The target was an N-acetyltransferase from Actinomycetota.

Target sequence: MSQQITDNAGQGRYEIREDGALAGFAEYRLDAGSIVFTHTEVDPAFEGKGVGSALARGALDDVRSRDLSVVPQCPFIKAWIDRHPDYQDLLA

Starting antibody Fv, numbered sequentially along each chain: VH: QVQLVQSGAEVKKPGASVKVSCKGSGYNFTEGDIHWVRQAPGQRLEWIGEIEPRSGDTKYNQKFKGRVTLTVDISASTAYMELSSLRSEDTAVYYCARYDLDPWMFTLDIWGQGTLVTVSS VL: DVVMTQSPLSLPVTPGEPASISCRSSQSLLSSYGYTYLNWYLQKPGQSPQLLIYGASNRASGVPDRFSGSGSGTDFTLKISRVEAEDVGVYYCMQDLYPPYTFGQGTKVEIK

Nothing here was measured experimentally; all structures and binding effects are computational predictions.

The first step combined H:R54E + H:D102T (H: and L: mark the antibody's heavy and light chains; target residues have no prefix). H:Arg54 in CDR-H2 lay against the like-charged Arg57, and H:Asp102 in CDR-H3 hydrogen-bonded to the backbone of Gly48 and Gly52. With these swaps made, predicted binding went down sharply. The complex could not be modelled reliably, so there were no new contacts to inspect. Glutamate should suit a neighbouring arginine, which casts suspicion on the loss of the aspartate, but neither swap was tested alone. The starting design remained the reference, the best design so far.

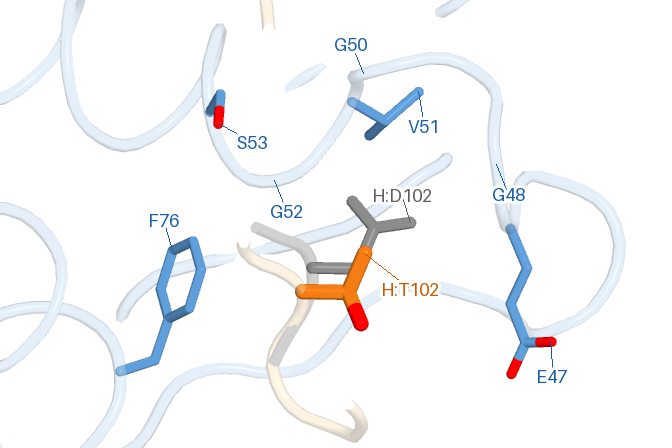
H:D102T near Gly48, Gly52 and Ser53, with the old side chain gray, the new one orange and target residues blue. Only one of the repeated predictions is pictured each time, with dashes for its possible hydrogen bonds; only those that persist from model to model count as bonds in the text.

Step two was H:L101F, at a CDR-H3 leucine that rested against Trp80 and Arg83. Following this swap, the antibody was predicted to bind more strongly, and the variant became the reference. The phenylalanine kept both contacts and also reached Phe76 and Ala79. Elsewhere, H:Glu52 gained a hydrogen bond to His84, while L:Tyr101 lost its bond to Arg83. The larger, flat ring probably covered this partly aromatic helical surface better than leucine had.

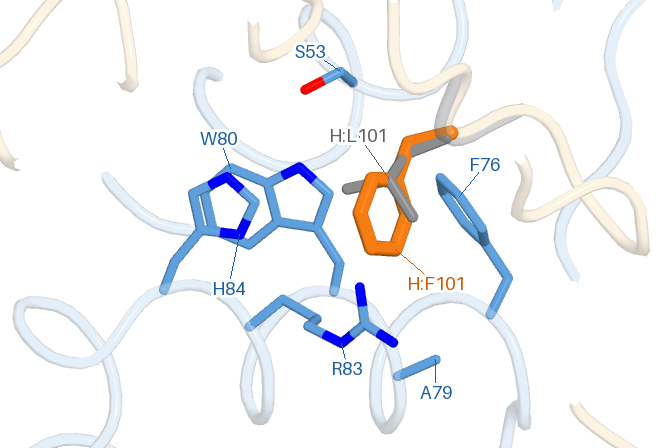
H:L101F with Phe76, Ala79, Trp80 and Arg83.

Step three, L:Y37L, replaced a CDR-L1 tyrosine that only grazed Ala79 and Arg83. What it produced was tighter predicted binding, and it was carried forward. The leucine itself hardly reached Arg83, but its neighbours shifted: H:Phe101 traded Phe76 for His84, H:Phe106 met Trp80, and L:Tyr33 met Asp82. The benefit was probably indirect, with a smaller side chain letting the surrounding rings settle against the target.

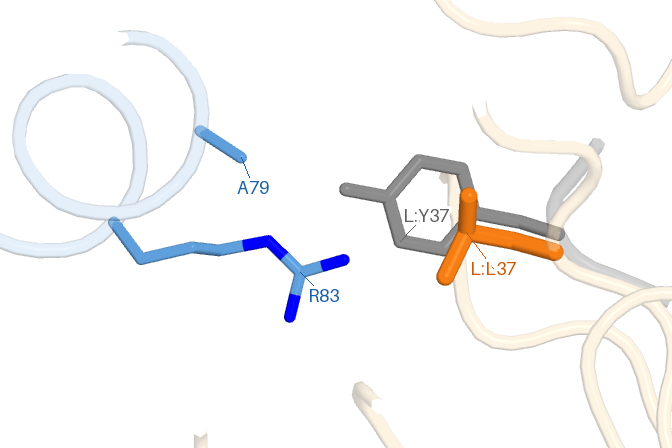
L:Y37L beside Ala79 and Arg83.

Step four paired H:D57Y + L:S32Y. H:Asp57 sat near another negative charge, Asp86, and L:Ser32 brushed Lys78. When both were changed, computed binding went down, so the reference stood. H:Tyr57 leaned on Pro85, while L:Tyr32 lay against Lys78 and Asp82 and hydrogen-bonded to the latter. H:Glu52 picked up His84, but H:Phe106 lost Trp80. Gains at the rim may have come at the expense of central packing, although neither swap could be singled out.

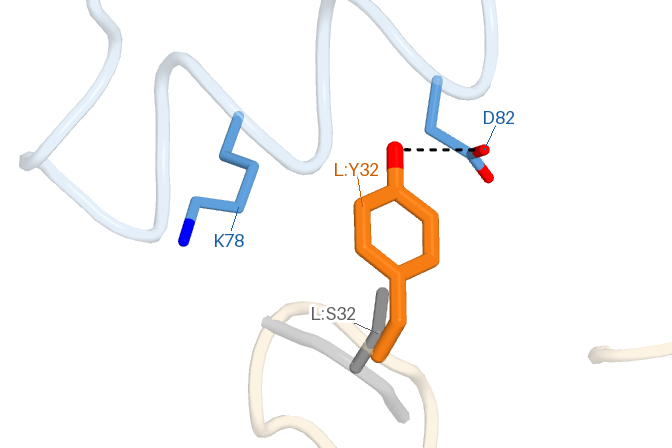
L:S32Y beside Lys78 and Asp82.

Step five was H:D33Y + H:W104Y. H:Asp33 in CDR-H1 had no consistent target contact, and H:Trp104 in CDR-H3 only skimmed Val42 and Glu47. Following these swaps, the modelled antibody bound more strongly, and both entered the reference. H:Tyr33 hydrogen-bonded to the backbone of Arg83 and packed against His84, whereas H:Tyr104 made no lasting contact. Tyrosine at position 33 plausibly spanned a gap that the short aspartate could not, though the gain belonged to the pair.

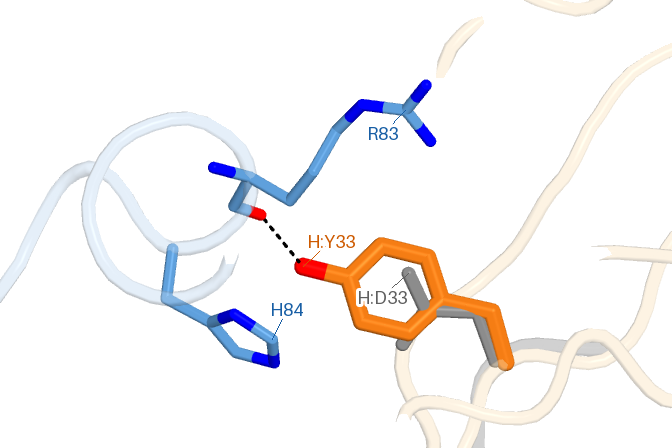
H:D33Y with Arg83 and His84.

Step six tried H:Y27R + H:Y99P. H:Tyr27 lay along Lys49, and H:Tyr99 both packed against Arg83 and hydrogen-bonded to it. The result was far weaker predicted binding, and the pair was dropped. No trustworthy arrangement of the complex emerged. On chemical grounds either swap could have hurt: arginine brought positive charge toward a lysine, and proline removed a partner of Arg83 while constraining the CDR-H3 backbone.

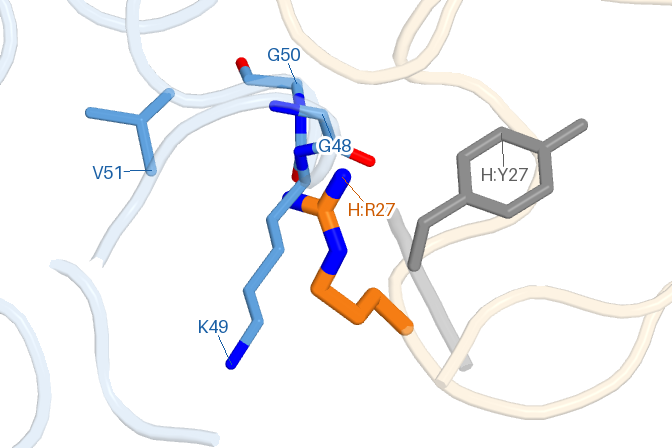
H:Y27R laid onto the earlier design's pose, near Gly48, Lys49 and Gly50.

Step seven joined H:G32T + H:D102G. H:Gly32 made only glancing contact with Ser53, while H:Asp102 still held the backbone of Gly48 and Gly52. Once these swaps were made, predicted binding fell steeply, and the reference was unchanged. The threonine scarcely reached Gly50, and the glycine scarcely reached Phe76. New polar links appeared elsewhere, including a salt bridge from H:Glu50 to Arg83, but H:Tyr33 and H:Phe101 lost their bonds to the backbones of Arg83 and Ser53, respectively. Removing the aspartate may have loosened CDR-H3, and added bulk at position 32 may have displaced its neighbours.

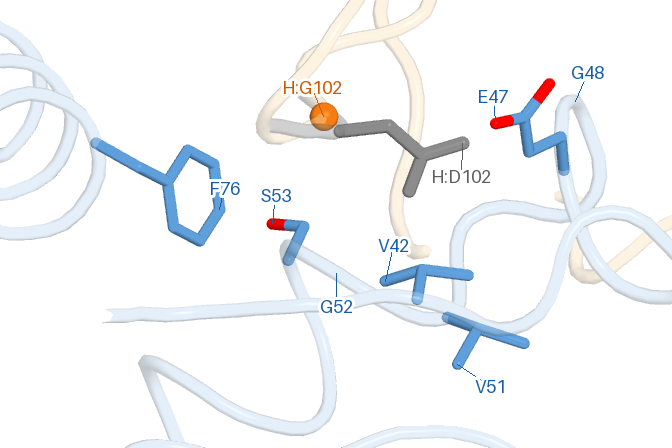
H:D102G near Gly48, Gly52 and Phe76.

Step eight, H:Y27W + H:D102R, again changed the tyrosine beside Lys49 and the aspartate bonded to Gly48 and Gly52. Afterward the antibody was predicted to bind more weakly, so neither swap was kept. The tryptophan preserved the Lys49 contact, the arginine formed a salt bridge with Glu47, and L:Tyr35 gained a bond to the backbone of Phe76. These apparently did not make up for the aspartate, whose short carboxylate is well suited to the exposed backbone NH groups of a glycine-rich turn. A cost from the tryptophan could not be excluded.

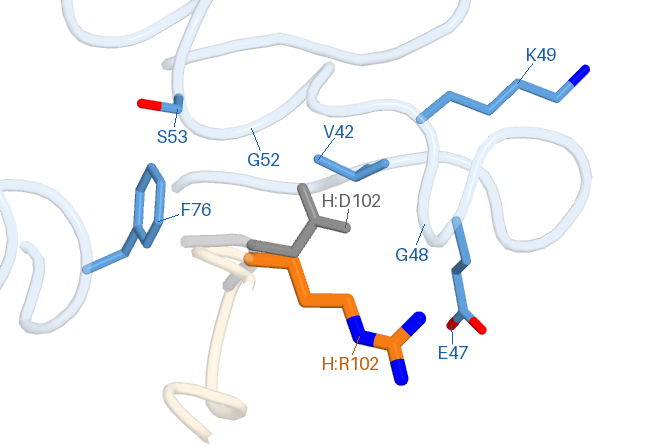
H:D102R near Glu47, Gly48 and Gly52.

Step nine was H:N28H + H:D100N. Both old residues touched the target lightly, H:Asn28 at Gln3 and Lys49, and H:Asp100 at Gly48 and Gly50. What the pair produced was tighter computed binding, making it the new reference. H:His28 hydrogen-bonded to Gln3 and Glu18, packed against Gly50 and bonded backbone to backbone with Lys49, while H:Asn100 stayed marginal. H:Glu31 added a backbone bond to Ser53, although CDR-H3 gave up some contacts, including the bond from H:Asp102 to Gly52. The histidine's polar network looked the likelier cause, but removing the charge at position 100 may also have helped.

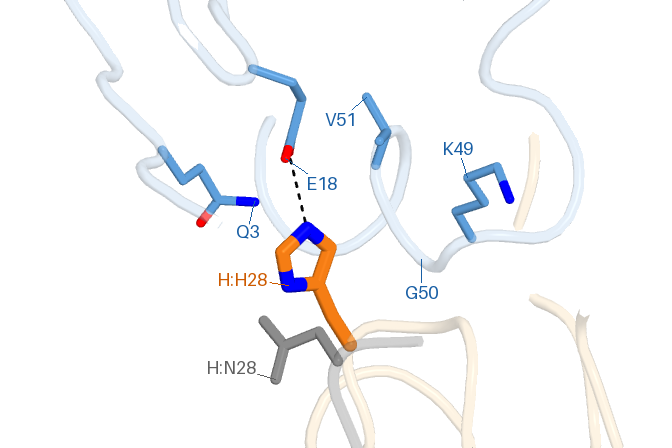
H:N28H with Gln3, Glu18, Lys49 and Gly50.

Step ten made L:S32W alone, at the serine just within reach of Lys78. With this swap, predicted binding stayed about where it was, and the reference kept its serine. The tryptophan packed against Lys78 and Asp82 and hydrogen-bonded to Asp82, much as tyrosine had in step four. Such exposed, charged residues are already well served by water, which may explain why the added contacts earned nothing.

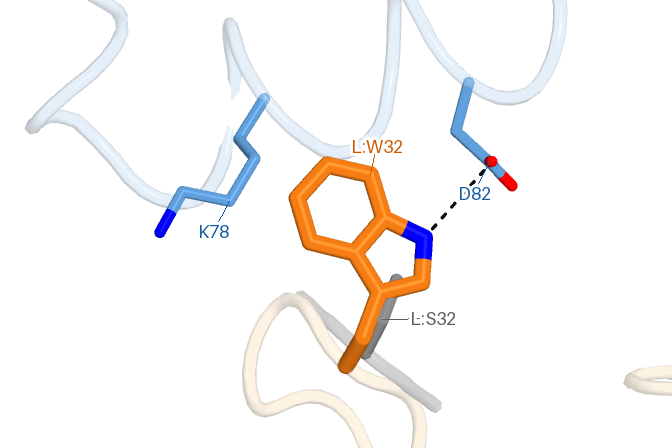
L:S32W beside Lys78 and Asp82.

Step eleven, H:P103N, replaced the CDR-H3 proline nestled against Val42 and Phe76. Following the swap, the modelled antibody bound far more weakly, and proline was retained. The asparagine left both hydrophobic partners for Glu47, and neighbouring H:Asp102 made new bonds to the backbone of Lys49 and Gly50. A flexible, polar residue probably sacrificed both the nonpolar packing and the loop shape that proline had imposed.

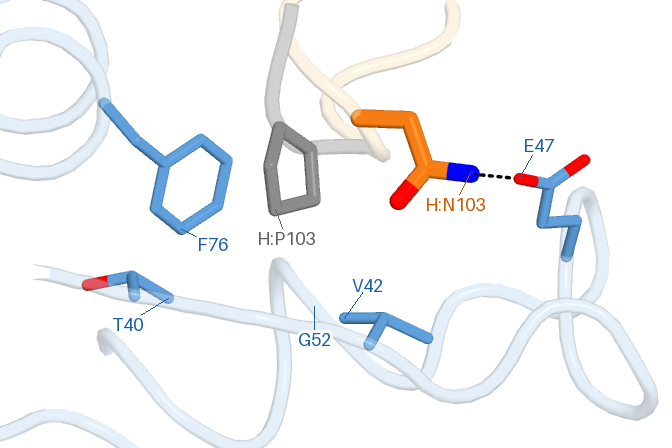
H:P103N with Val42, Glu47 and Phe76.

Step twelve was H:F106H, at a CDR-H3 ring in contact with Phe76, Ala79, Trp80 and Arg83. It yielded weaker predicted binding and was set aside. Histidine kept only Phe76, and extra contacts from H:Phe101 and H:Pro103 did not compensate. The smaller, more polar ring seemed a poor match for this largely hydrophobic patch.

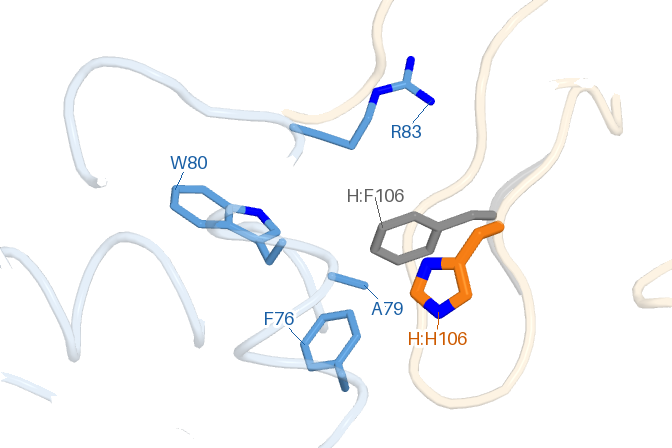
H:F106H with Phe76, Ala79, Trp80 and Arg83.

Step thirteen tested H:E31N. This CDR-H1 glutamate lay against Gly50, Ser53 and Ala54, hydrogen-bonded to Ser53 and formed a salt bridge with Arg57. When it was replaced, computed binding went down, and the reference held. The asparagine still touched Gly50 and Ala54 and bonded to the Gly50 backbone, but it lost Ser53 and Arg57. H:His28 also lost its hydrogen bonds to Gln3 and Lys49, while CDR-H3 regained bonds to Gly52 and Ser53. Both the length and the charge of glutamate probably mattered.

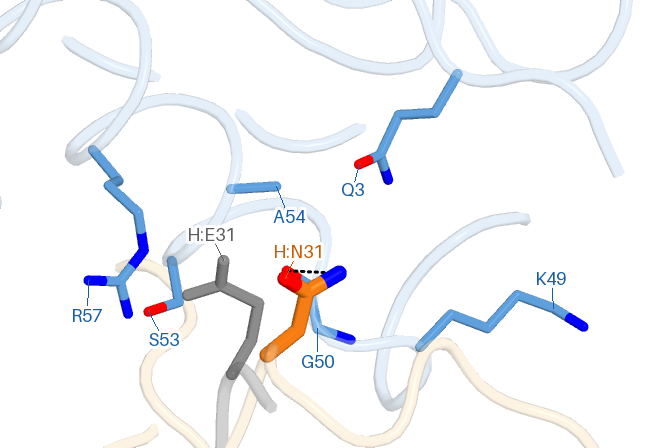
H:E31N near Gly50, Ser53, Ala54 and Arg57.

Step fourteen, H:P103A, returned to the proline on Val42 and Phe76. Following this swap, the antibody was predicted to bind far more weakly, and the variant was discarded. Alanine held Val42 but lost Phe76, and H:Asp102 shifted just as in step eleven. Since a small nonpolar residue also fared badly, proline's ring and backbone constraint seemed more important than nonpolar character alone.

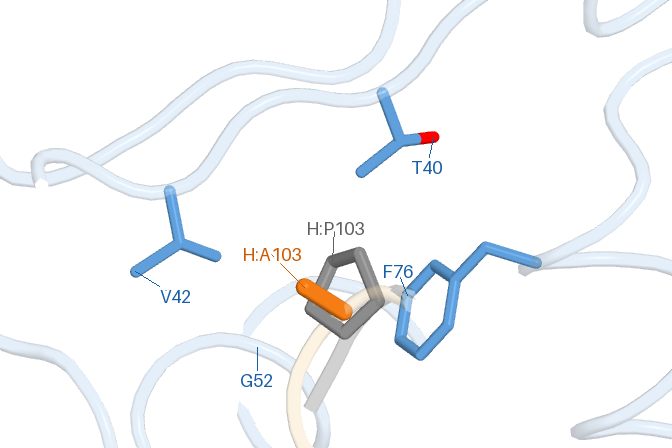
H:P103A with Thr40, Val42 and Phe76.

Step fifteen was H:Y104G, at a tyrosine by then in faint contact with His39 and Thr40. What it produced was essentially unaltered predicted binding, so the tyrosine stayed. Glycine made no persistent contact. The ring thus appeared dispensable, which fitted H:D33Y supplying the gain in step five, though shedding the tryptophan might have contributed there too.

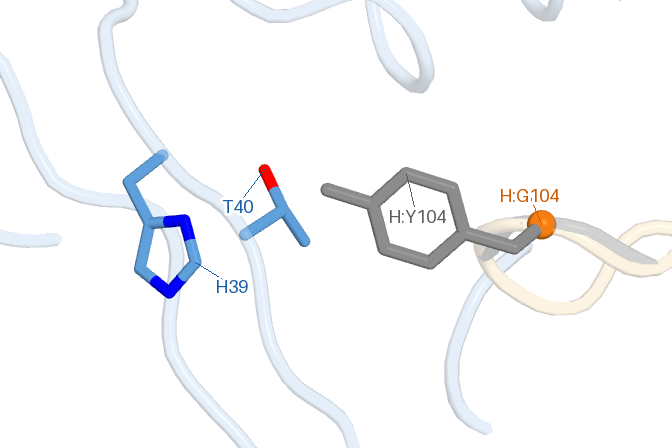
H:Y104G beside His39 and Thr40.

The best design overall was the reference from step nine, carrying H:N28H + H:D33Y + H:D100N + H:L101F + H:W104Y + L:Y37L. It was predicted to bind far better than the start, and its interface was modelled with confidence.

Final sequence: VH: QVQLVQSGAEVKKPGASVKVSCKGSGYHFTEGYIHWVRQAPGQRLEWIGEIEPRSGDTKYNQKFKGRVTLTVDISASTAYMELSSLRSEDTAVYYCARYNFDPYMFTLDIWGQGTLVTVSS VL: DVVMTQSPLSLPVTPGEPASISCRSSQSLLSSYGYTLLNWYLQKPGQSPQLLIYGASNRASGVPDRFSGSGSGTDFTLKISRVEAEDVGVYYCMQDLYPPYTFGQGTKVEIK

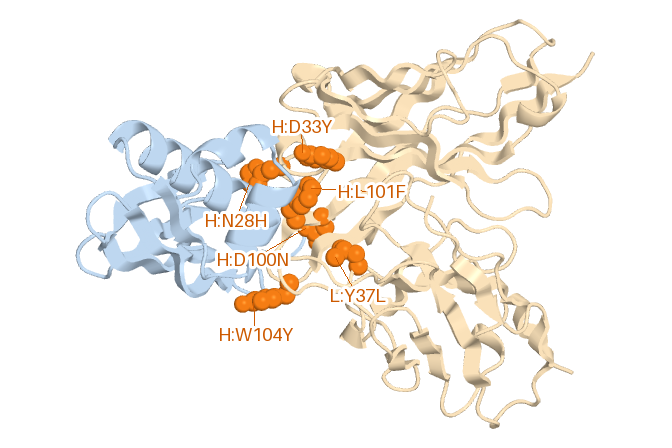
The whole final complex, with the target pale blue, the antibody pale orange and side chains that differ from the start as orange spheres.

The predictions favored a binder that treated two target surfaces differently. The helical face from Phe76 to His84 suited aromatic rings: phenylalanine at H:101 and H:106, and tyrosine at H:33 and H:99, where hydrogen bonds to Arg83 accompanied the packing. L:Tyr33 and L:Tyr35 lined the edge, leucine did better than tyrosine at L:37, and H:Pro103 linked Phe76 with Val42.

The glycine-rich stretch from Gly48 into the following helix suited well-placed polar groups: aspartate at H:102 for the Gly48 backbone, glutamate at H:31 for Ser53 and Arg57, and histidine at H:28 for Lys49 and nearby Gln3 and Glu18.

The predictions argued against replacing H:Pro103, making H:106 more polar, or shortening and neutralizing H:31. Every variant lacking H:Asp102 also fared worse, though each carried a second swap. Large rings at L:32 and H:104 offered no clear predicted benefit, so added contacts at the rim counted for less than preserving the central ones.